The binder covers a groove in the target where an acidic patch lies beside a greasy one. Enzymes of this family typically use such acidic residues to hold catalytic metal ions. The target is a bacterial nucleotidyltransferase domain, and the binder is a nanobody, numbered here sequentially along the chain shown. Every structure and every binding effect below is computed, not measured: each mutant is judged from the predicted model of its complex.

Target sequence: MNSWMQRLVDGARKILPEGYGLYLFGSRAAGGGADSDYDLGVDGPVPLPAGVMTRLEEMGDALPTLAKLDWVDLRRVQAGFREACLRGAVRLG

Starting nanobody: QVQLQESGGGLVQPGGSLRLSCAASGSVSLIKFRGWYRQPPGKQREWVATINRGGVTFYADSVKGRFAISRDNAKNTVYLQMNDLKPEDTAVYYCNALGSGSQSWGQGTQVTVSS

The two are predicted to dock like this:
């Protein structure tokens, strides 16, 4: 795990409520090339409380990287899509 | 503030093909995921396919190998190519756009697979 990704995980743990996991899915989880976006899923027992996704996005934007980070609350998408995202995901924290 | 418009639905025989289109307008730069969902008669809406900003695709098991999602960024349009259609694919198909904290839905287009 590279240094800015460790900062991402550490920052997310401070922001996410208990019981939420952070996942990398999409092409980066499958070993995609350096130009691929990072699809970041958060998954917990219920949808994230108001404002939490904004805090995650602001934290990610402050990281020392040019990588594009696309956040998704997996409890706000239909269950079939959530399951597909998680099937190939790497848990980060 | 994303508006979505589906087109391309219709009546087709089993084994046939259709291509659905979903044009997006408004705040399209905020869209992170584009997808297709369907609602069969008397059943709940179910996920079909999704494409992310980088072109990575995801499919429900029931359509994998028969359906292909794609996009044309110049037209802000996403397509669903449906091949080898079966009666159980009969549904209203909805396109969806997922951004940060928001979702937008089209009004739906009817697909009927019947002999």

On the target, D37, D39 and D70 form the acidic patch, while F25, V72, F81 and A84 supply most of the greasy surface. A helix carrying M53, T54 and E57 borders one side, and R76, V77 and Q78 border another. In the starting model, the binder's F33 (CDR1) packs against F25, D39, V72 and F81. Its K32 (CDR1) pairs with E57, and its R53 (CDR2) with D37 and D70. N52 (CDR2) hydrogen-bonds to D39, and T50 and F58 (CDR2) lie against F81. From CDR3, S100 hydrogen-bonds to E57.

### Mutant 1: F33->W + R53->M

The first mutant joins a CDR1 substitution, F33->W, to a CDR2 substitution, R53->M. It ranks lower than the starting design, which remains the best design so far. W33 still packs on the target's F25, D39 and F81 but loses V72. M53 only grazes D37 and D70, where R53 forms salt bridges. Methionine carries no charge to offer two aspartates, which may explain part of the predicted loss, though the pair cannot be separated.

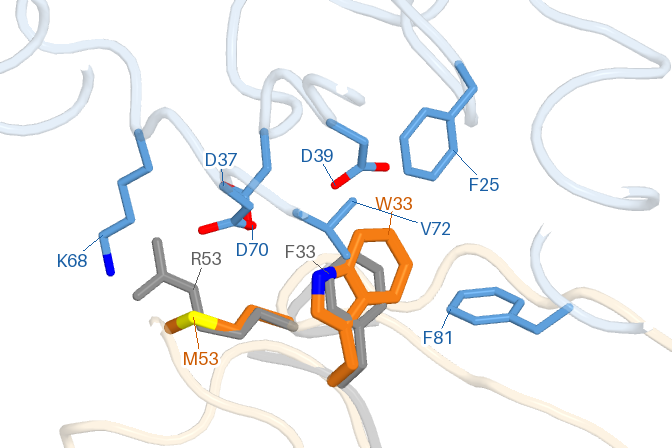
F33->W + R53->M near target residues F25, D37, D39, D70 and F81, with the old side chains in gray, the new ones in orange and the target in blue. Only one of the repeated predictions is pictured each time, with dashes for its possible hydrogen bonds; only those that persist from model to model count as bonds in the text.

### Mutant 2: F33->V

Here F33->V stands alone. The predicted effect is strongly negative, and the best design so far is unchanged. F33 sits among the target's F25, D39, V72 and F81; with V33, the model no longer settles on one way of docking, so no new contacts can be read. Valine is smaller than phenylalanine and has no aromatic ring, so it probably fills this greasy site poorly.

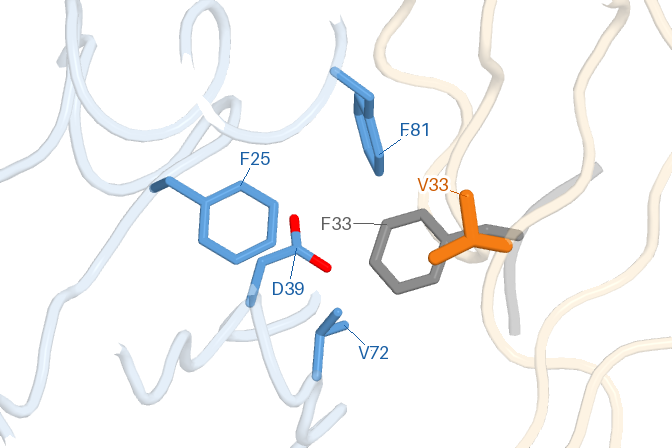
F33->V beside target residues F25, D39, V72 and F81.

### Mutant 3: K32->H + T50->L

This mutant pairs K32->H in CDR1 with T50->L in CDR2. Predicted binding is much weaker, and the substitutions are not kept. K32 pairs with the target's E57 and lies along D70, while T50 touches F81. Neither replacement has a dependable position in the model. Histidine is less reliably charged than lysine, a possible reason for the loss, but leucine could equally be responsible.

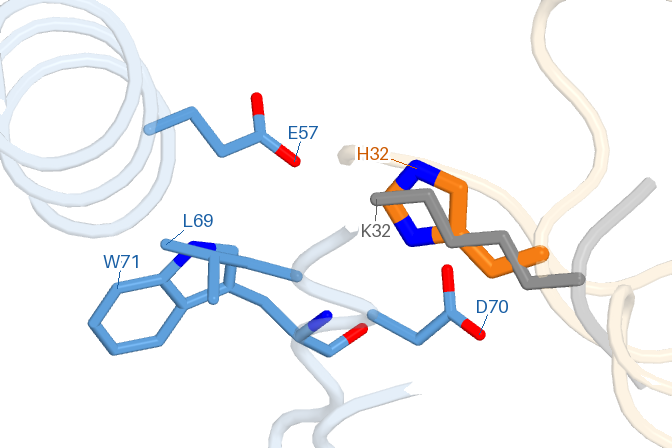
K32->H near target residues E57 and D70.

### Mutant 4: F33->I + T50->D

Isoleucine replaces F33 and aspartate replaces T50. The mutant ranks far lower than the best design so far, which stays in place. Both original side chains touch the target's F81, and F33 also reaches F25, D39 and V72. The predicted complex is too uncertain to show what I33 and D50 do. A negative charge at position 50 would face a greasy surface close to acidic residues, a plausible handicap, but its share of the loss is unknown.

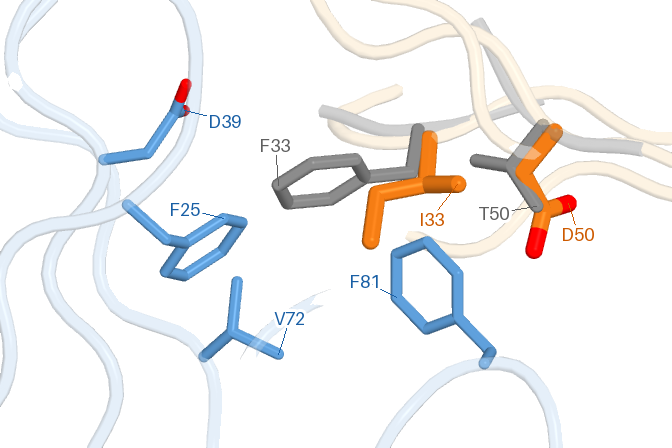
F33->I + T50->D near target residues F25, D39, V72 and F81.

### Mutant 5: F33->Y + F58->W

Two aromatic residues give way to two others, F33->Y in CDR1 and F58->W in CDR2. The mutant is predicted to improve binding and becomes the best design so far. Y33 keeps its packing on the target's F25 and D39 and adds a hydrogen bond to D39, though contact with V72 and F81 drops out. W58 holds F25 and F81 and extends to G26 and A84. Tyrosine's added polarity and tryptophan's added size both suit these neighbors, but the gain belongs to the pair.

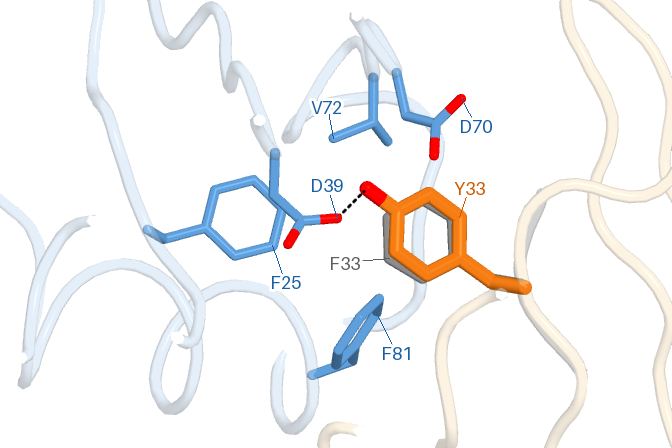
F33->Y beside target residues F25, D39, V72 and F81.

### Mutant 6: Y33->Q + G54->A

Y33->Q is combined with G54->A, a small change in CDR2. There is a large predicted loss, so Y33 and G54 stay. Y33 packs on the target's F25 and D39 and hydrogen-bonds to D39; G54 merely brushes D37. No reliable contacts can be assigned to either new residue. Glutamine is polar but lacks an aromatic ring to lay against F25, which probably matters more than one added methyl group, although the pair is not separated.

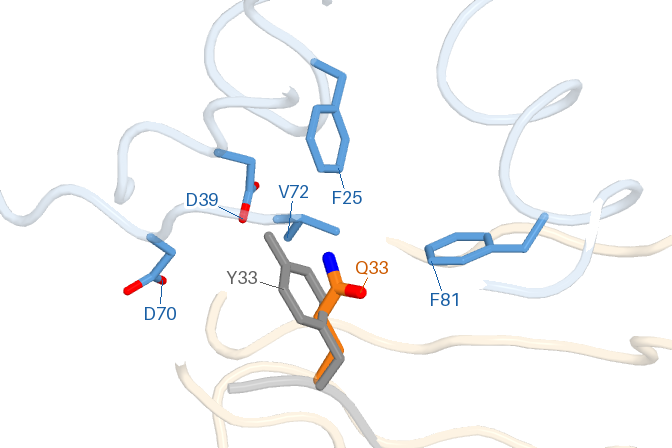
Y33->Q near target residues F25, D39 and F81.

### Mutant 7: Y33->I + S100->N

The substitutions are Y33->I in CDR1 and S100->N in CDR3. Together they are predicted to impair binding severely, and the best design so far stands. Y33's packing on the target's F25 and D39 and its hydrogen bond to D39 disappear; I33 has only slight contact with V72 and F81. S100's hydrogen bond to E57 is lost too, with N100 just touching that residue. Isoleucine can offer neither an aromatic ring nor a hydrogen bond, a likely contributor to the loss.

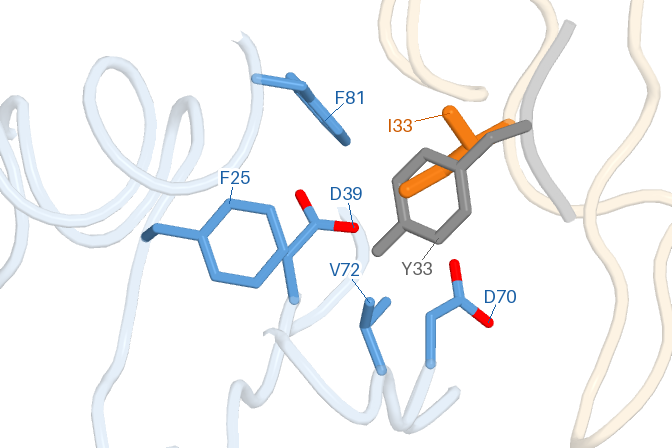
Y33->I near target residues F25, D39, V72 and F81.

### Mutant 8: G99->T + G101->H

Two CDR3 glycines, neither with a steady target contact, become T99 and H101. The mutant ranks higher and is the new best design so far. T99 still makes no steady contact, whereas H101 packs on the target's M53, T54 and E57 and hydrogen-bonds to E57. Around them, K32 shifts its salt bridge from E57 to D70, L98 gains packing on V77, and S100 on M53. The gain plausibly comes from giving this helix a side chain that is both polar and aromatic, although T99 changes at the same time.

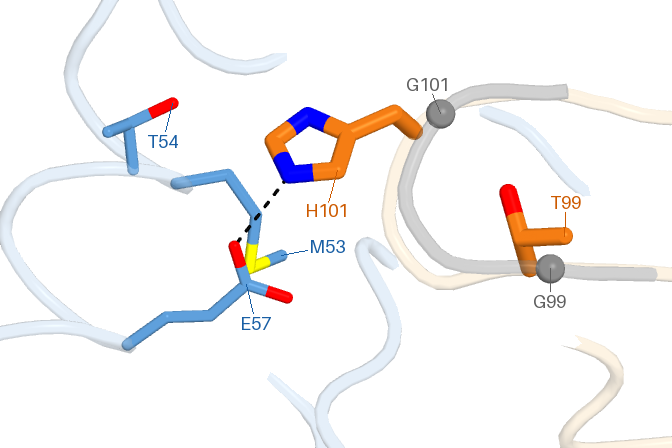
G99->T + G101->H near target residues M53, T54 and E57.

### Mutant 9: N52->G + L98->W

N52->G removes a CDR2 side chain, while L98->W enlarges one in CDR3. Predicted binding is far weaker, and neither substitution is carried forward. G52 cannot replace the side-chain hydrogen bond that N52 makes to the target's D39. W98 keeps V77 and adds V72 and R76, yet the salt bridge from K32 to D70 and the packing of S100 on M53 and W71 vanish. The bulk of tryptophan may disturb its neighbors, but the lost hydrogen bond may matter as much.

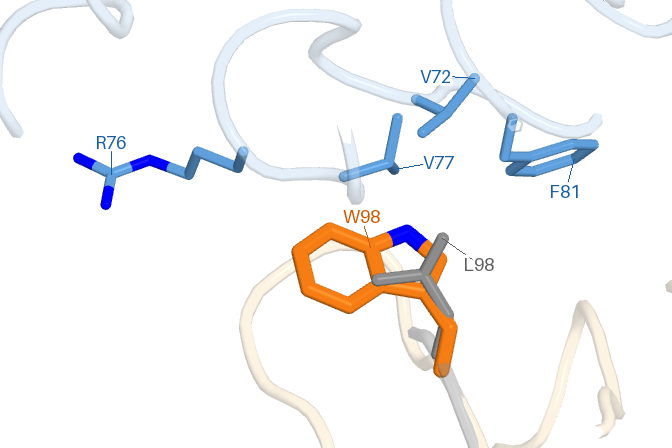
L98->W near target residues V72, R76 and V77.

### Mutant 10: Y33->N + R53->G

Y33->N in CDR1 is joined to R53->G in CDR2. The predicted effect is strongly negative, leaving the best design so far as it was. Y33 packs on the target's F25, D39 and V72 and hydrogen-bonds to D39. R53 forms salt bridges with D37 and D70, despite the like charge of K68 nearby. The model gives no trustworthy placement for N33 or G53. The pair removes both an aromatic ring and a positive charge, either of which could account for the loss.

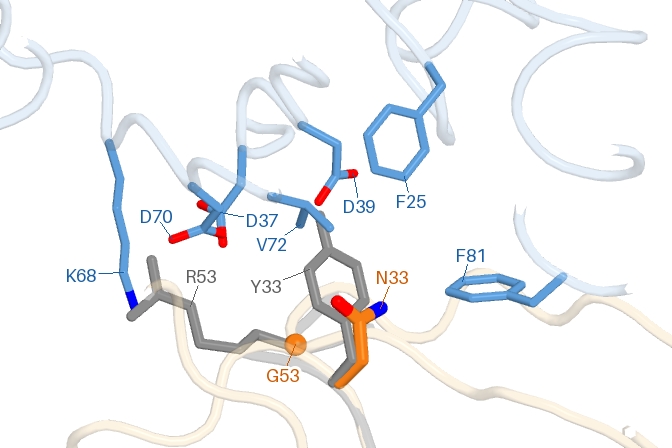
Y33->N + R53->G near target residues F25, D37, D39 and D70.

### Mutant 11: L30->G

In CDR1, L30->G is the only substitution. The predicted effect is essentially neutral, and the best design so far keeps L30. Neither leucine nor glycine makes a steady contact with the target. This position appears to lie outside the working interface, which would explain why losing a whole side chain changes so little.

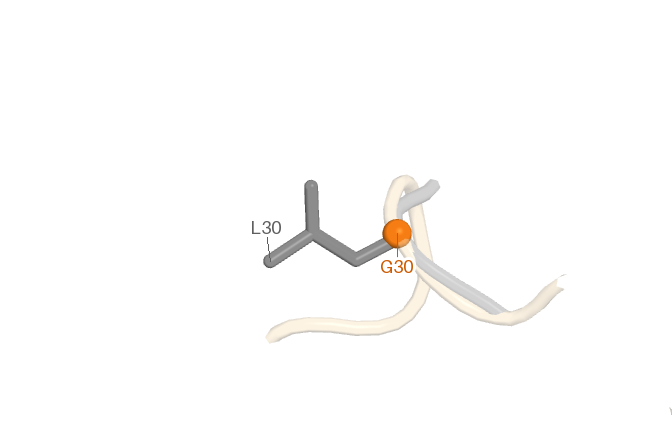
L30->G, with no target residue close enough to be drawn.

### Mutant 12: H101->S

Serine takes the place of H101 in CDR3, with nothing else altered. The mutant ranks lower, so H101 remains. H101 packs on the target's M53, T54 and E57 and hydrogen-bonds to E57; S101 makes no steady contact. The neighboring S100 also loses its packing on W71. Serine is probably too short to do the work of histidine here, and this single substitution ties a predicted benefit to H101 itself.

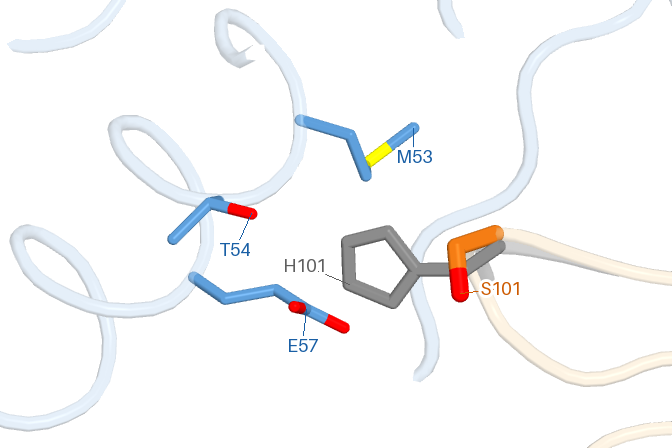
H101->S near target residues M53, T54 and E57.

### Mutant 13: Y33->K + L98->V

Y33->K puts a positive charge in CDR1, and L98->V trims a greasy side chain in CDR3. This mutant shows a large predicted loss and is not adopted. Y33 contacts the target's F25, D39 and V72, and L98 packs on V77. No stable arrangement emerges for the replacements. Lysine might be expected to favor the nearby aspartates, but it lacks the aromatic ring that lies on F25. The contribution of V98 remains unknown.

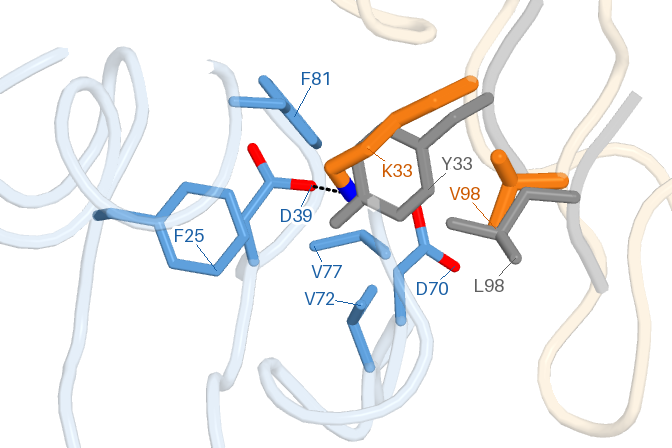
Y33->K + L98->V near target residues F25, D39, V72 and V77.

### Mutant 14: W58->Y + H101->R

W58->Y in CDR2 accompanies H101->R in CDR3. Predicted binding is much weaker, and the best design so far retains W58 and H101. Y58 still packs on the target's F81 and A84 but gives up F25 and G26. R101 forms a salt bridge with E57 and a hydrogen bond to T54, losing the packing on M53. Tyrosine's smaller ring covers less of the greasy patch, and the new salt bridge evidently does not compensate.

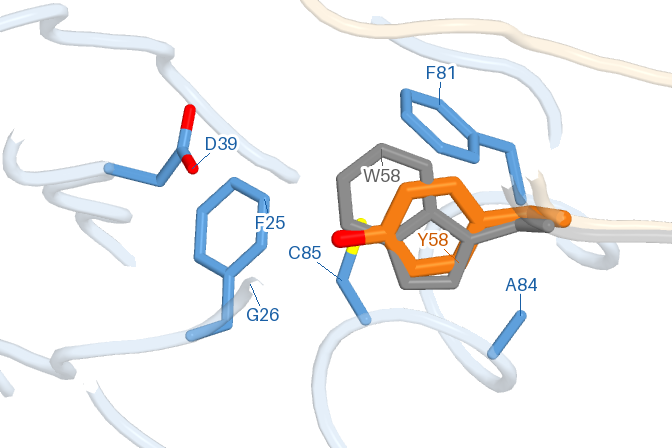
W58->Y near target residues F25, G26, F81 and A84.

### Mutant 15: T50->V + N52->R

Both substitutions, T50->V and N52->R, fall in CDR2. The mutant ranks lower than the best design so far, which is retained. V50 keeps the contact with the target's F81. R52 gains salt bridges with D37 and D39 and a hydrogen bond to S27, but elsewhere Y33 loses D39, W58 loses A84, and the binder's D61 loses its salt bridge with R87. Arginine's charge suits the aspartates; its size may unsettle the surrounding contacts.

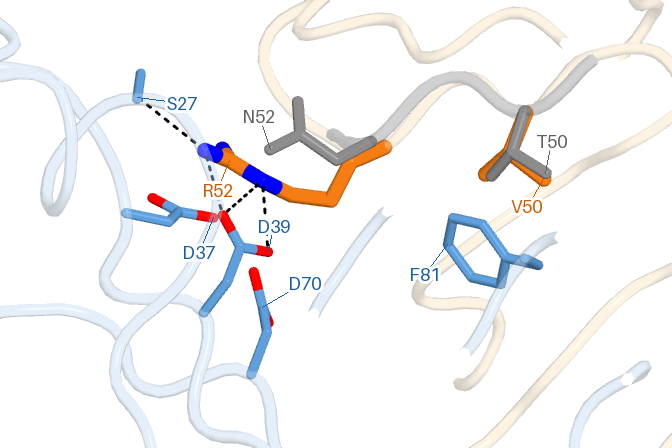
T50->V + N52->R near target residues S27, D37, D39 and F81.

### Mutant 16: K32->A

K32->A cuts a charged CDR1 side chain down to a methyl group. It is predicted to improve binding and becomes the best design so far. K32's salt bridge with the target's D70 is gone, though A32 still packs on that residue. R53 now packs on D70 as well, while losing its salt bridge with D37. These contacts do not explain the gain; they suggest only that the lysine's charge is dispensable here.

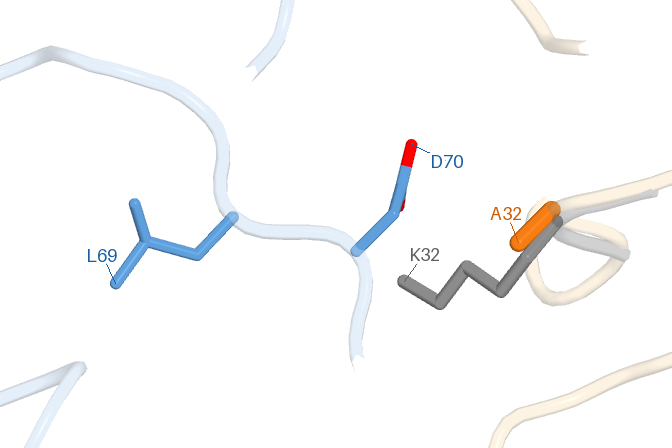
K32->A beside target residue D70.

### Mutant 17: T50->W

In CDR2, T50->W exchanges a small side chain for the largest one. The mutant ranks far lower, and T50 is kept. W50 still packs on the target's F81 and adds V77, but L98 loses its own contact with V77. The large ring probably crowds a place already served by L98, so the added surface brings no predicted benefit.

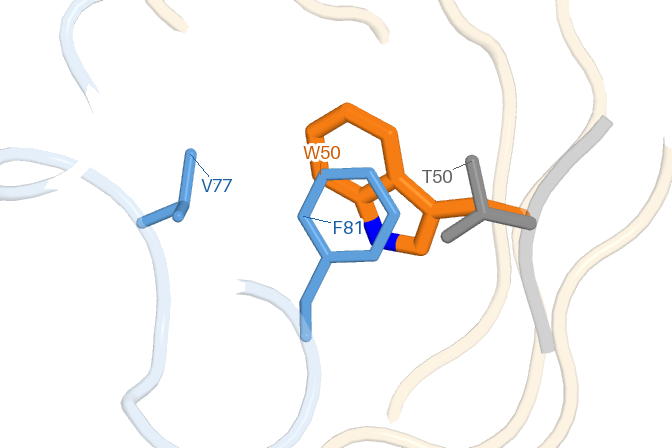
T50->W near target residues V77 and F81.

### The resulting design

The overall best is the design reached with K32->A. It carries A32, Y33, W58, T99 and H101, and its predicted binding is far stronger than that of the starting nanobody.

Final nanobody: QVQLQESGGGLVQPGGSLRLSCAASGSVSLIAYRGWYRQPPGKQREWVATINRGGVTWYADSVKGRFAISRDNAKNTVYLQMNDLKPEDTAVYYCNALTSHSQSWGQGTQVTVSS

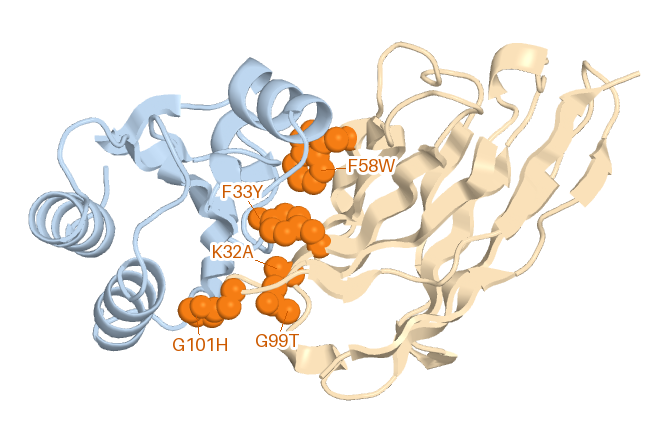
The whole final complex, with the target in pale blue, the binder in pale orange and the side chains that differ from the start as orange spheres.

### What this target wants from a binder

The predictions favor an aromatic side chain at binder position 33, against the target's F25 and beside D39. Valine alone is strongly unfavorable there, and isoleucine, glutamine, asparagine and lysine all appear in much weaker mutants, though always with a partner. Tyrosine is the residue to keep, although its advantage over phenylalanine is never isolated. Tryptophan at position 58 covers F25, G26, F81 and A84, but it too is tested only in pairs.

Facing the acidic patch, arginine at 53 and asparagine at 52 look worth keeping; each replacement lowers the ranking, always alongside another substitution. More positive charge is not automatically better: alanine at 32 outranks lysine, and arginine at 52 comes with a loss.

Near M53, T54 and E57, histidine at 101 has the clearest support, since serine alone is worse. S100 and L98 appear to help from either side, with less certainty. At position 50, a small threonine suits F81, and tryptophan is best avoided. Position 30 seems free to vary.

The broader lesson is to match aromatic rings to the greasy patch and a well-placed positive charge to the aspartates, and to distrust a new contact that costs its neighbors theirs.